# Side chains at the interface of a LemA minibinder

The target was a LemA family protein from Syntrophomonadaceae.

Target sequence: MNTMIAWVTSTISTAAFLLLWFWVVRRELRGRKDTVNSARSQLAVSRKKHMKARDGPEEMDAQCILERSRDIYRQSVALYNQTLQKPWNRIPGFLMGFRDLSKGDDA

Starting binder sequence: DIIRFIRRLIKRYRRILRLEEIQDRIQEMQRRLVRIIEERIERGEGGEPEEIRELLERAERLMQLQQIIDDMISEELRAILIDILIYIPDLA

A model of the two together, with the target as the first chain:
């Protein structure tokens, strides 16, 4: 009798843990990917502004902003890949379809 | 002992939910800040380069804070796993 109750409790606890584990990892990776997407959008805006300011009096200021935006984008990609590469996150992440991001070579 | 185990698991689950709520708030602040930065850059005025750089630095700090909260959540998940692993040997 006590053995059955203990096995049922253990099975339920393990199942709940697995669901929570996958849910938490999904939220972490999705949040990181959303941050990467936001940083990519910001970088695109900064690049457009720099192109408009080229050869003008504001070129240096626009270039500084562009360089900082690029740094933040690269940092966001690095954090996402680092999060996905942790062994704890890697198994659920790959099962749910998350993959490493390139550093935006095509951006 | 089973009641203790369940009570401990519920306490840890509640901690994770609170941390996820904080993370959601930080993520919303991040998104709002990025929109403000994009608007300031597109206008090309009113926003001194210094002001835009300050906003970018705030966005970077929020991104780092999100990492800290994620680490805390991961630690709580490991604590849950440890609690389950300790409970399983008690079955024998």
């Amino acid at each position: 009798m006590n053995t059955m109750i203990a096995w049922v409790t253990s099975t339920i606890s393990t199942a709940a843990f697995l669901l929570l584990w996958f849910w938490v990892v999904r939220r972490e990776l999705r949040g990181r990917k959303d941050t990467v997407n936001s940083a990519r959008s910001q970088l695109a805006v900064s690049r457009k502004k720099h192109m408009k300011a080229r050869d003008g009096p504001e070129e240096m200021d626009a270039q500084c902003i562009l360089e900082r935006s690029r740094d933040i984008y690269r940092q966001s990609v690095a954090l996402y890949n680092q999060t996905l590469q942790k062994p704890w996150n890697r198994i659920p992440g790959f099962l749910m379809g998350f993959r490493d991001l390139s550093k935006g070579d095509d951006a | 002992d089973i009641i203790r185990f369940i009570r401990r698991l519920i306490k840890r689950y509640r901690r994770i939910l609170r941390l996820e709520e904080i993370q959601d708030r930080i993520q919303e602040m991040q998104r709002r800040l990025v929109r403000i930065i994009e608007e300031r850059i597109e206008r090309g005025e009113g926003g001194e380069p210094e002001e835009i750089r300050e906003l970018l630095e705030r966005a970077e700090r929020l991104m780092q804070l999100q990492q800290i909260i994620d680490d805390m959540i991961s630690e709580e998940l490991r604590a849950i796993l440890i609690d389950i692993l300790i409970y399983i040997p008690d079955l024998a």

All structures and outcomes described here were predicted by computer, and none was measured.

## Along the binder's second helix

The first design, Ser74→Ile in the binder, ranked level with the start. Serine had only grazed the target's Glu28 and Trp88, whereas isoleucine rested against Trp88. The added nonpolar contact brought no evident benefit, and the starting design remained the running best.

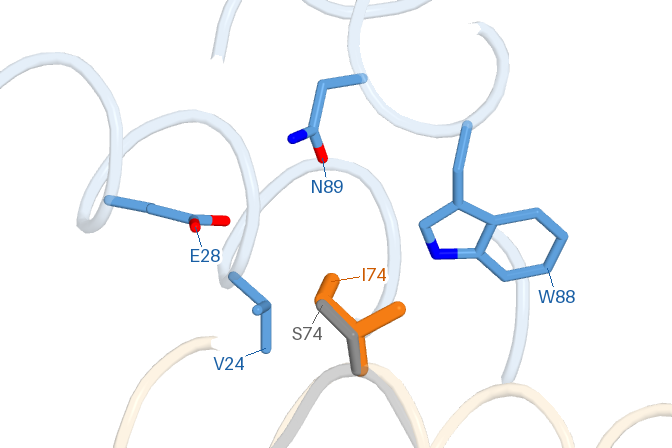
Ser74→Ile near the target's Glu28 and Trp88, with the old side chain gray, the new one orange and target residues blue. Throughout, dashed lines are the polar contacts of just the one model drawn; only those that persist from model to model count as bonds in the text.

Ile52→Thr + Leu81→Phe also made little difference and was not kept. The smaller threonine still met the target's Ile65, and phenylalanine lay against the target's Phe17 and Trp88 as leucine had. Unchanged partners at both sites fitted the unchanged ranking.

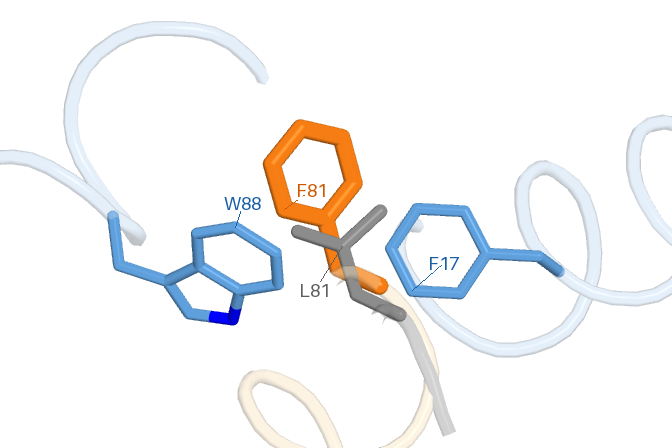
Leu81→Phe with the target's Phe17 and Trp88.

With Met63→Leu, the design ranked far worse and was dropped. Methionine had reached across the target's Thr35, Gln75, Ser76 and Leu79. Leucine kept only Ser76 of these and picked up Ile72, while the binder's Gln67 lost its hydrogen bond to the target's Arg32. Both side chains are hydrophobic, so shape was the likely issue: a flexible, unbranched chain could span a site that a shorter, forked one could not.

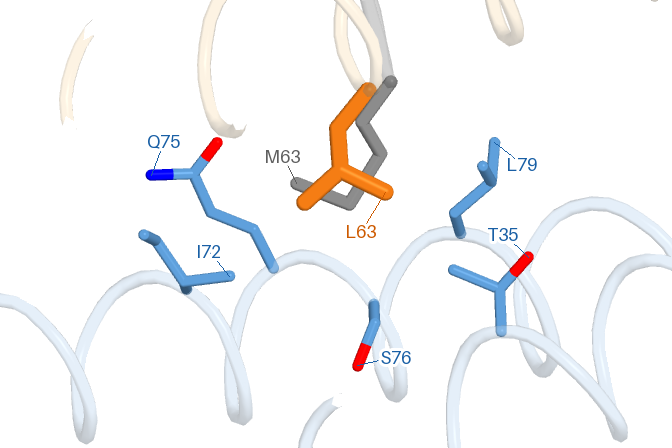
Met63→Leu among the target's Thr35, Ile72, Gln75, Ser76 and Leu79.

Ser74→His + Tyr87→Met left the ranking about where it was, and neither was retained. Histidine lay against the target's Glu28 and Trp88 and hydrogen-bonded to both. Tyrosine had rested on the target's Thr9, but methionine only brushed Thr9 and Ser10. A gain may have offset a loss, although the earlier isoleucine also suggested that extra contact at position 74 counted for little.

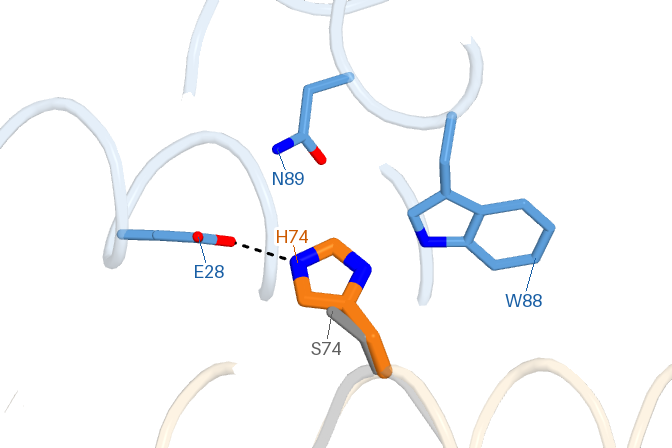
Ser74→His beside the target's Glu28, Trp88 and Asn89.

## Around the target's Arg27 and Arg32

Glu20→Gln + Asp24→Glu ranked far worse than the running best and was discarded. Both original acids had formed salt bridges with the target's Arg27, and Glu20 had also leaned on the target's Trp23. Glu24 preserved its bridge, but neutral Gln20 made only glancing contacts. Farther away, the binder's Glu60 lost its bridge to the target's Arg68. Removing a charge beside Arg27 was a plausible cause, though the longer acid at 24 could have contributed.

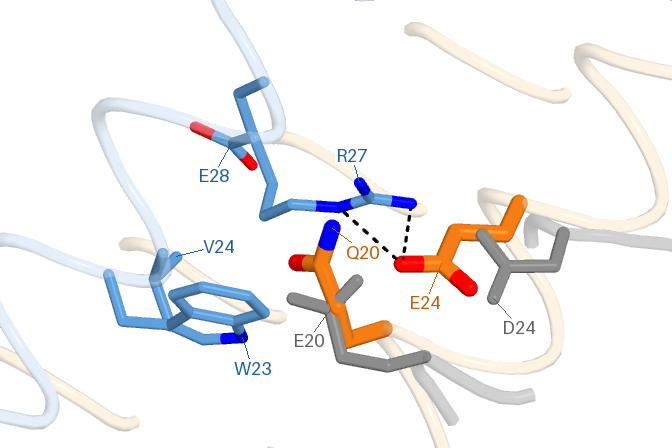
Glu20→Gln + Asp24→Glu near the target's Trp23, Val24, Arg27 and Glu28.

The design carrying Gln66→Val + Ile73→Val ranked worse and was set aside too. Gln66 had shared a hydrogen bond involving backbone with the target's Arg32, whereas Val66 found no lasting partner. Ile73 had touched the target's Val24, but the shorter valine met Arg27 instead. The whole binder sat differently, so these contacts could have been consequences of the move, and neither replacement could be blamed alone.

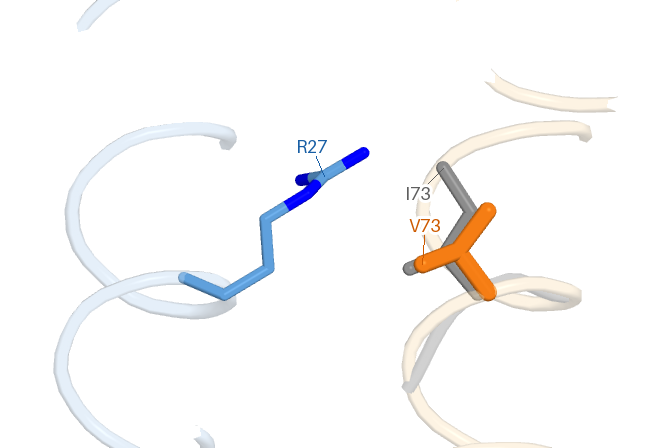
Ile73→Val by the target's Arg27, with the old binder superimposed on the new pose.

## From the binder's hairpin turn down its helices

Pro49→Phe ranked better and became the running best. Near the start of the binder's second helix, proline had contacted only the target's Asp61. Phenylalanine kept that contact and extended to the target's Ile65, and the binder's Gly44 gained a backbone hydrogen bond to the target's Lys49. The ring probably helped by covering more of Ile65, a hydrophobic residue already met by the binder's Ile41 and Ile52. Removing proline may also have let the neighboring turn settle differently.

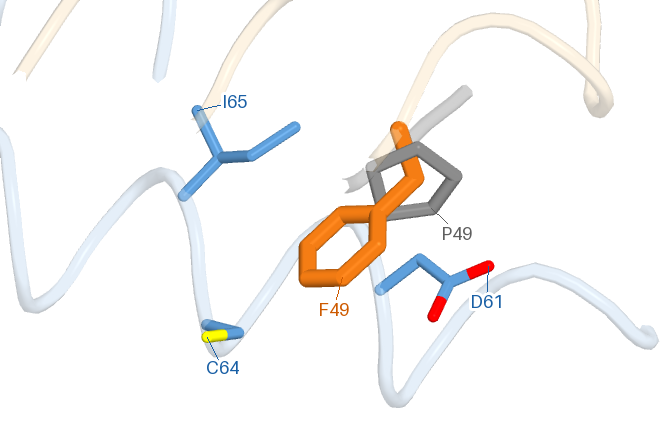
Pro49→Phe with the target's Asp61, Cys64 and Ile65.

Added to that design, Leu77→Ile produced no real change and was not carried forward. Leucine had nestled among the target's Leu20, Trp21, Val24 and Trp88, while isoleucine held only Val24 and Trp88. The binder's Phe5 lost contacts as well, although its Ile16 gained one with the target's Val24. The contacts did not make clear why these losses cost so little.

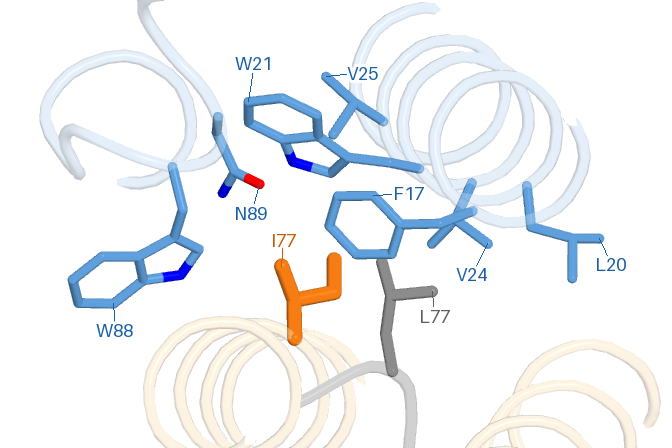
Leu77→Ile among the target's Leu20, Trp21, Val24 and Trp88.

Val34→Ile + Glu60→Tyr ranked far worse, so the running best stood. Isoleucine kept valine's contact with the target's Ser38 and added Gln42. Tyrosine still touched the target's Gln75, but gave up glutamate's hydrogen bond to it and the salt bridge to the target's Arg68. Relief from the nearby like charge of the target's Asp71 evidently did not compensate. The lost polar bonds were the likelier explanation, but neither replacement was tested alone.

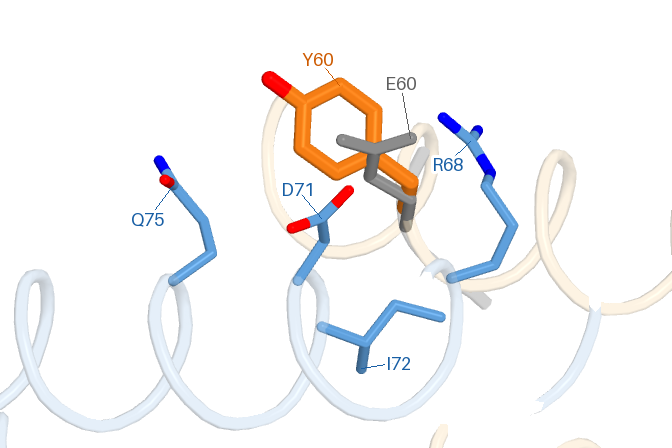
Glu60→Tyr near the target's Arg68, Asp71, Ile72 and Gln75.

Gln30→Arg likewise ranked far worse and was rejected. Glutamine, in the first helix, had only skimmed the target's Thr35, yet with arginine the binder could not be placed reliably. That left no trustworthy new contacts to explain the result. A longer, positively charged side chain may have been hard to accommodate there.

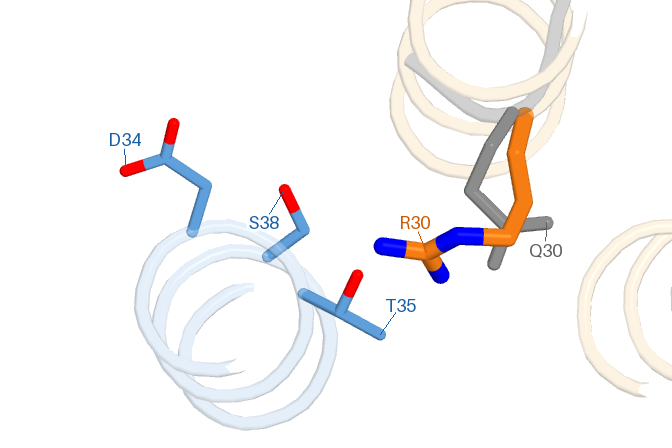
Gln30→Arg near the target's Asp34, Thr35 and Ser38, with the variant superimposed on the earlier design's pose.

## Nonpolar contacts and the helix ends

After Leu9→Val, the ranking was essentially the same, and leucine stayed. It had made a faint contact with the target's Ser13, while valine made no consistent one. The binder's Phe5 also let go of the target's Thr9, and its Ile84 of the target's Ser13. These contacts near the binder's termini seemed to carry little weight.

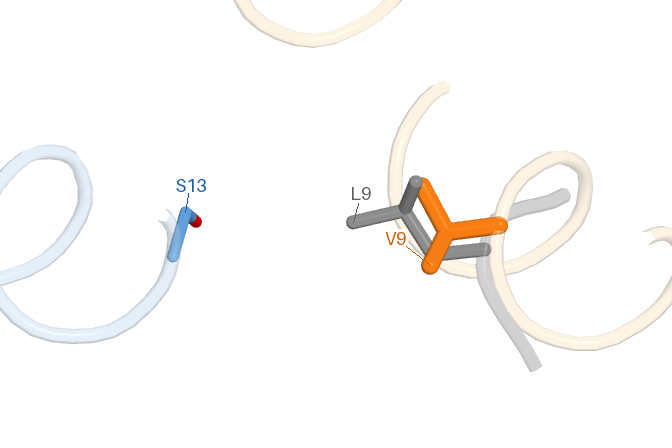
Leu9→Val beside the target's Ser13.

Val34→Phe + Ile80→Met ranked better, and both joined Phe49 in the new running best. Valine had touched only the target's Ser38, but phenylalanine spread over Ser38, Ala39, Gln42 and Ile72, bridging two stretches of target helix. Methionine kept isoleucine's contact with the target's Phe17 and also reached Leu20. Each plausibly buried more nonpolar surface, and the credit could not be divided between them.

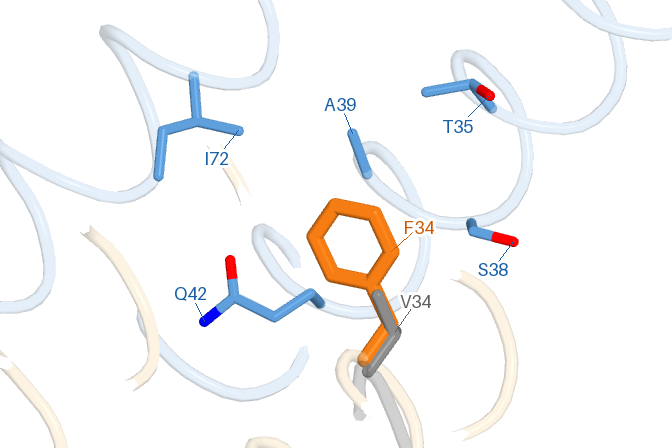
Val34→Phe among the target's Ser38, Ala39, Gln42 and Ile72.

Ile88→His ranked on a par with the new running best and was not adopted. Isoleucine had lightly touched the target's Ser10 and Thr14. Histidine lay against the target's Trp7 instead, while the binder's Leu91 lost the target's Ala6. This looked like an even exchange at the edge of the interface.

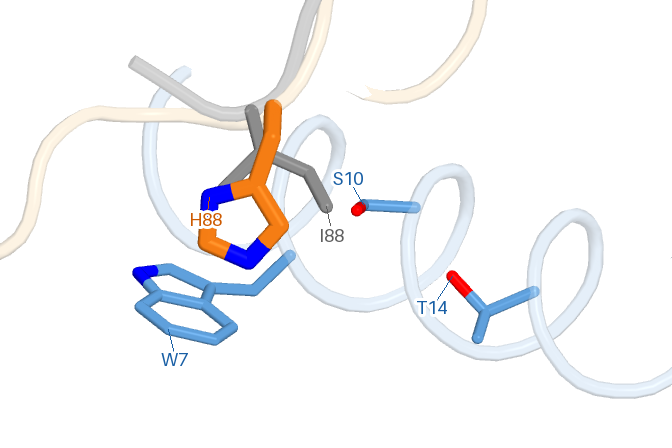
Ile88→His with the target's Trp7, Ser10 and Thr14.

Reversing a charge with Glu42→Arg had no clear effect, and glutamate was retained. Both side chains rested on the target's Val45, and neither formed a salt bridge with the target. The contact probably used the hydrocarbon stem common to both, making the charge at the tip unimportant.

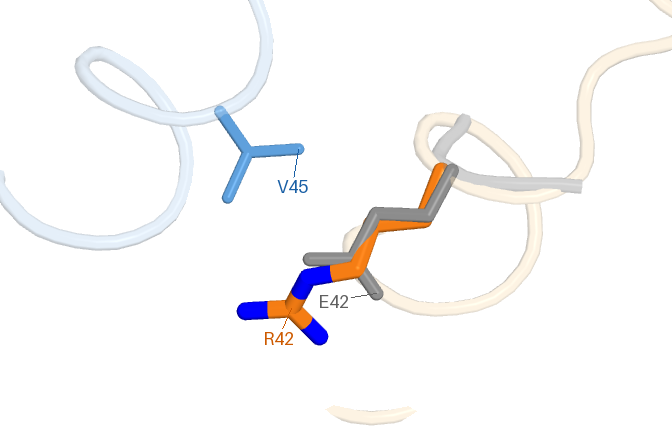
Glu42→Arg against the target's Val45.

Glu42→Arg + Leu91→Ile ranked much the same as the running best, which stayed in place. Arginine again met the target's Val45, and isoleucine kept leucine's contacts with the target's Ala6 and Trp7. The binder's Met63 lost touch with the target's Leu79 without apparent cost. As arginine alone had been neutral, isoleucine was probably neutral too.

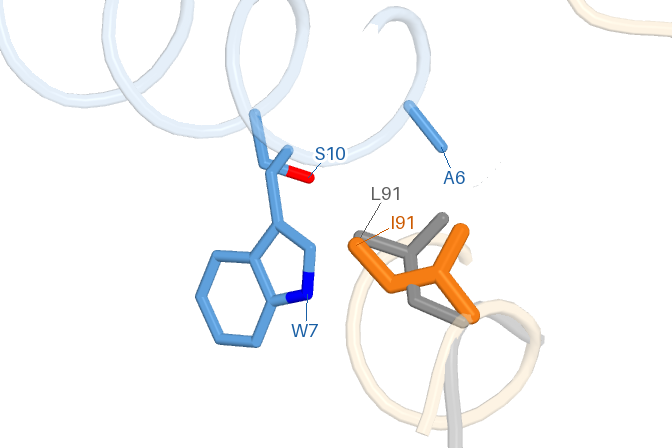
Leu91→Ile near the target's Ala6, Trp7 and Ser10.

Leu91→Phe ranked neither better nor worse and was not kept. Leucine's contacts with the target's Ala6 and Trp7 disappeared, and the ring found no persistent replacement for them. Since keeping and losing these contacts gave similar rankings, the binder's tail seemed to add little to predicted binding.

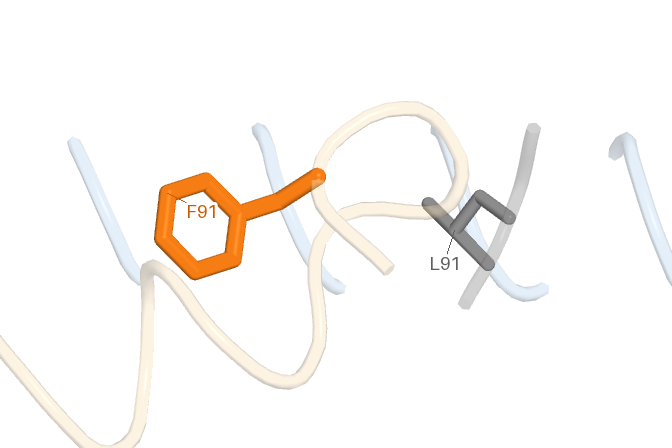
Leu91→Phe, with the old binder superimposed on the new pose and no target residue near enough to draw.

## What the target wants from a binder

The best design overall carried Val34→Phe + Pro49→Phe + Ile80→Met. It ranked better than the start, and its interface was predicted with confidence.

Final binder sequence: DIIRFIRRLIKRYRRILRLEEIQDRIQEMQRRLFRIIEERIERGEGGEFEEIRELLERAERLMQLQQIIDDMISEELRAMLIDILIYIPDLA

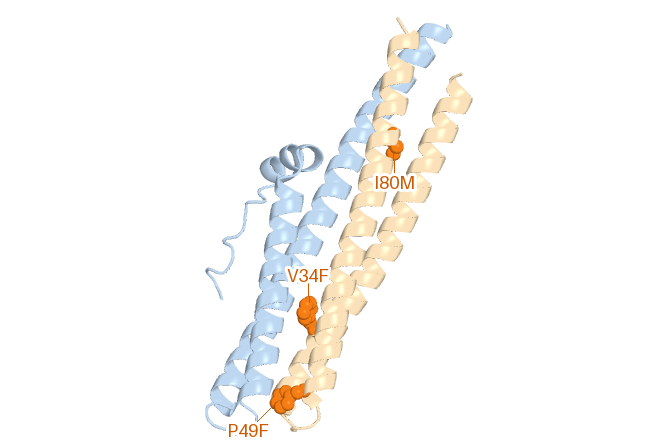
The final complex, with the target pale blue, the binder pale orange and the side chains that differ from the start as orange spheres.

The predictions favored large nonpolar side chains that reached additional hydrophobic target surface. The clearest case was the binder's Phe49 against the target's Ile65. The binder's Phe34, reaching the target's Ala39 and Ile72, and its Met80, on the target's Phe17 and Leu20, were favored as a pair. Position 63 preferred methionine's long reach between the target's Thr35 and Leu79. Binder positions 77 and 81 covered the nonpolar patch around the target's Phe17 and Trp88 and tolerated the hydrophobic alternatives tried.

The predictions also favored keeping the binder's acids opposite the target's arginines: Glu20 and Asp24 at Arg27, and Glu60 at Arg68, although this evidence came from paired replacements. They argued against leucine at 63, arginine at 30, and valines at 66 and 73 together. Binder positions 9, 42, 74, 88 and 91 accepted the replacements tried with little effect, so neither a new contact nor a lost one was enough by itself to signal a change in predicted binding.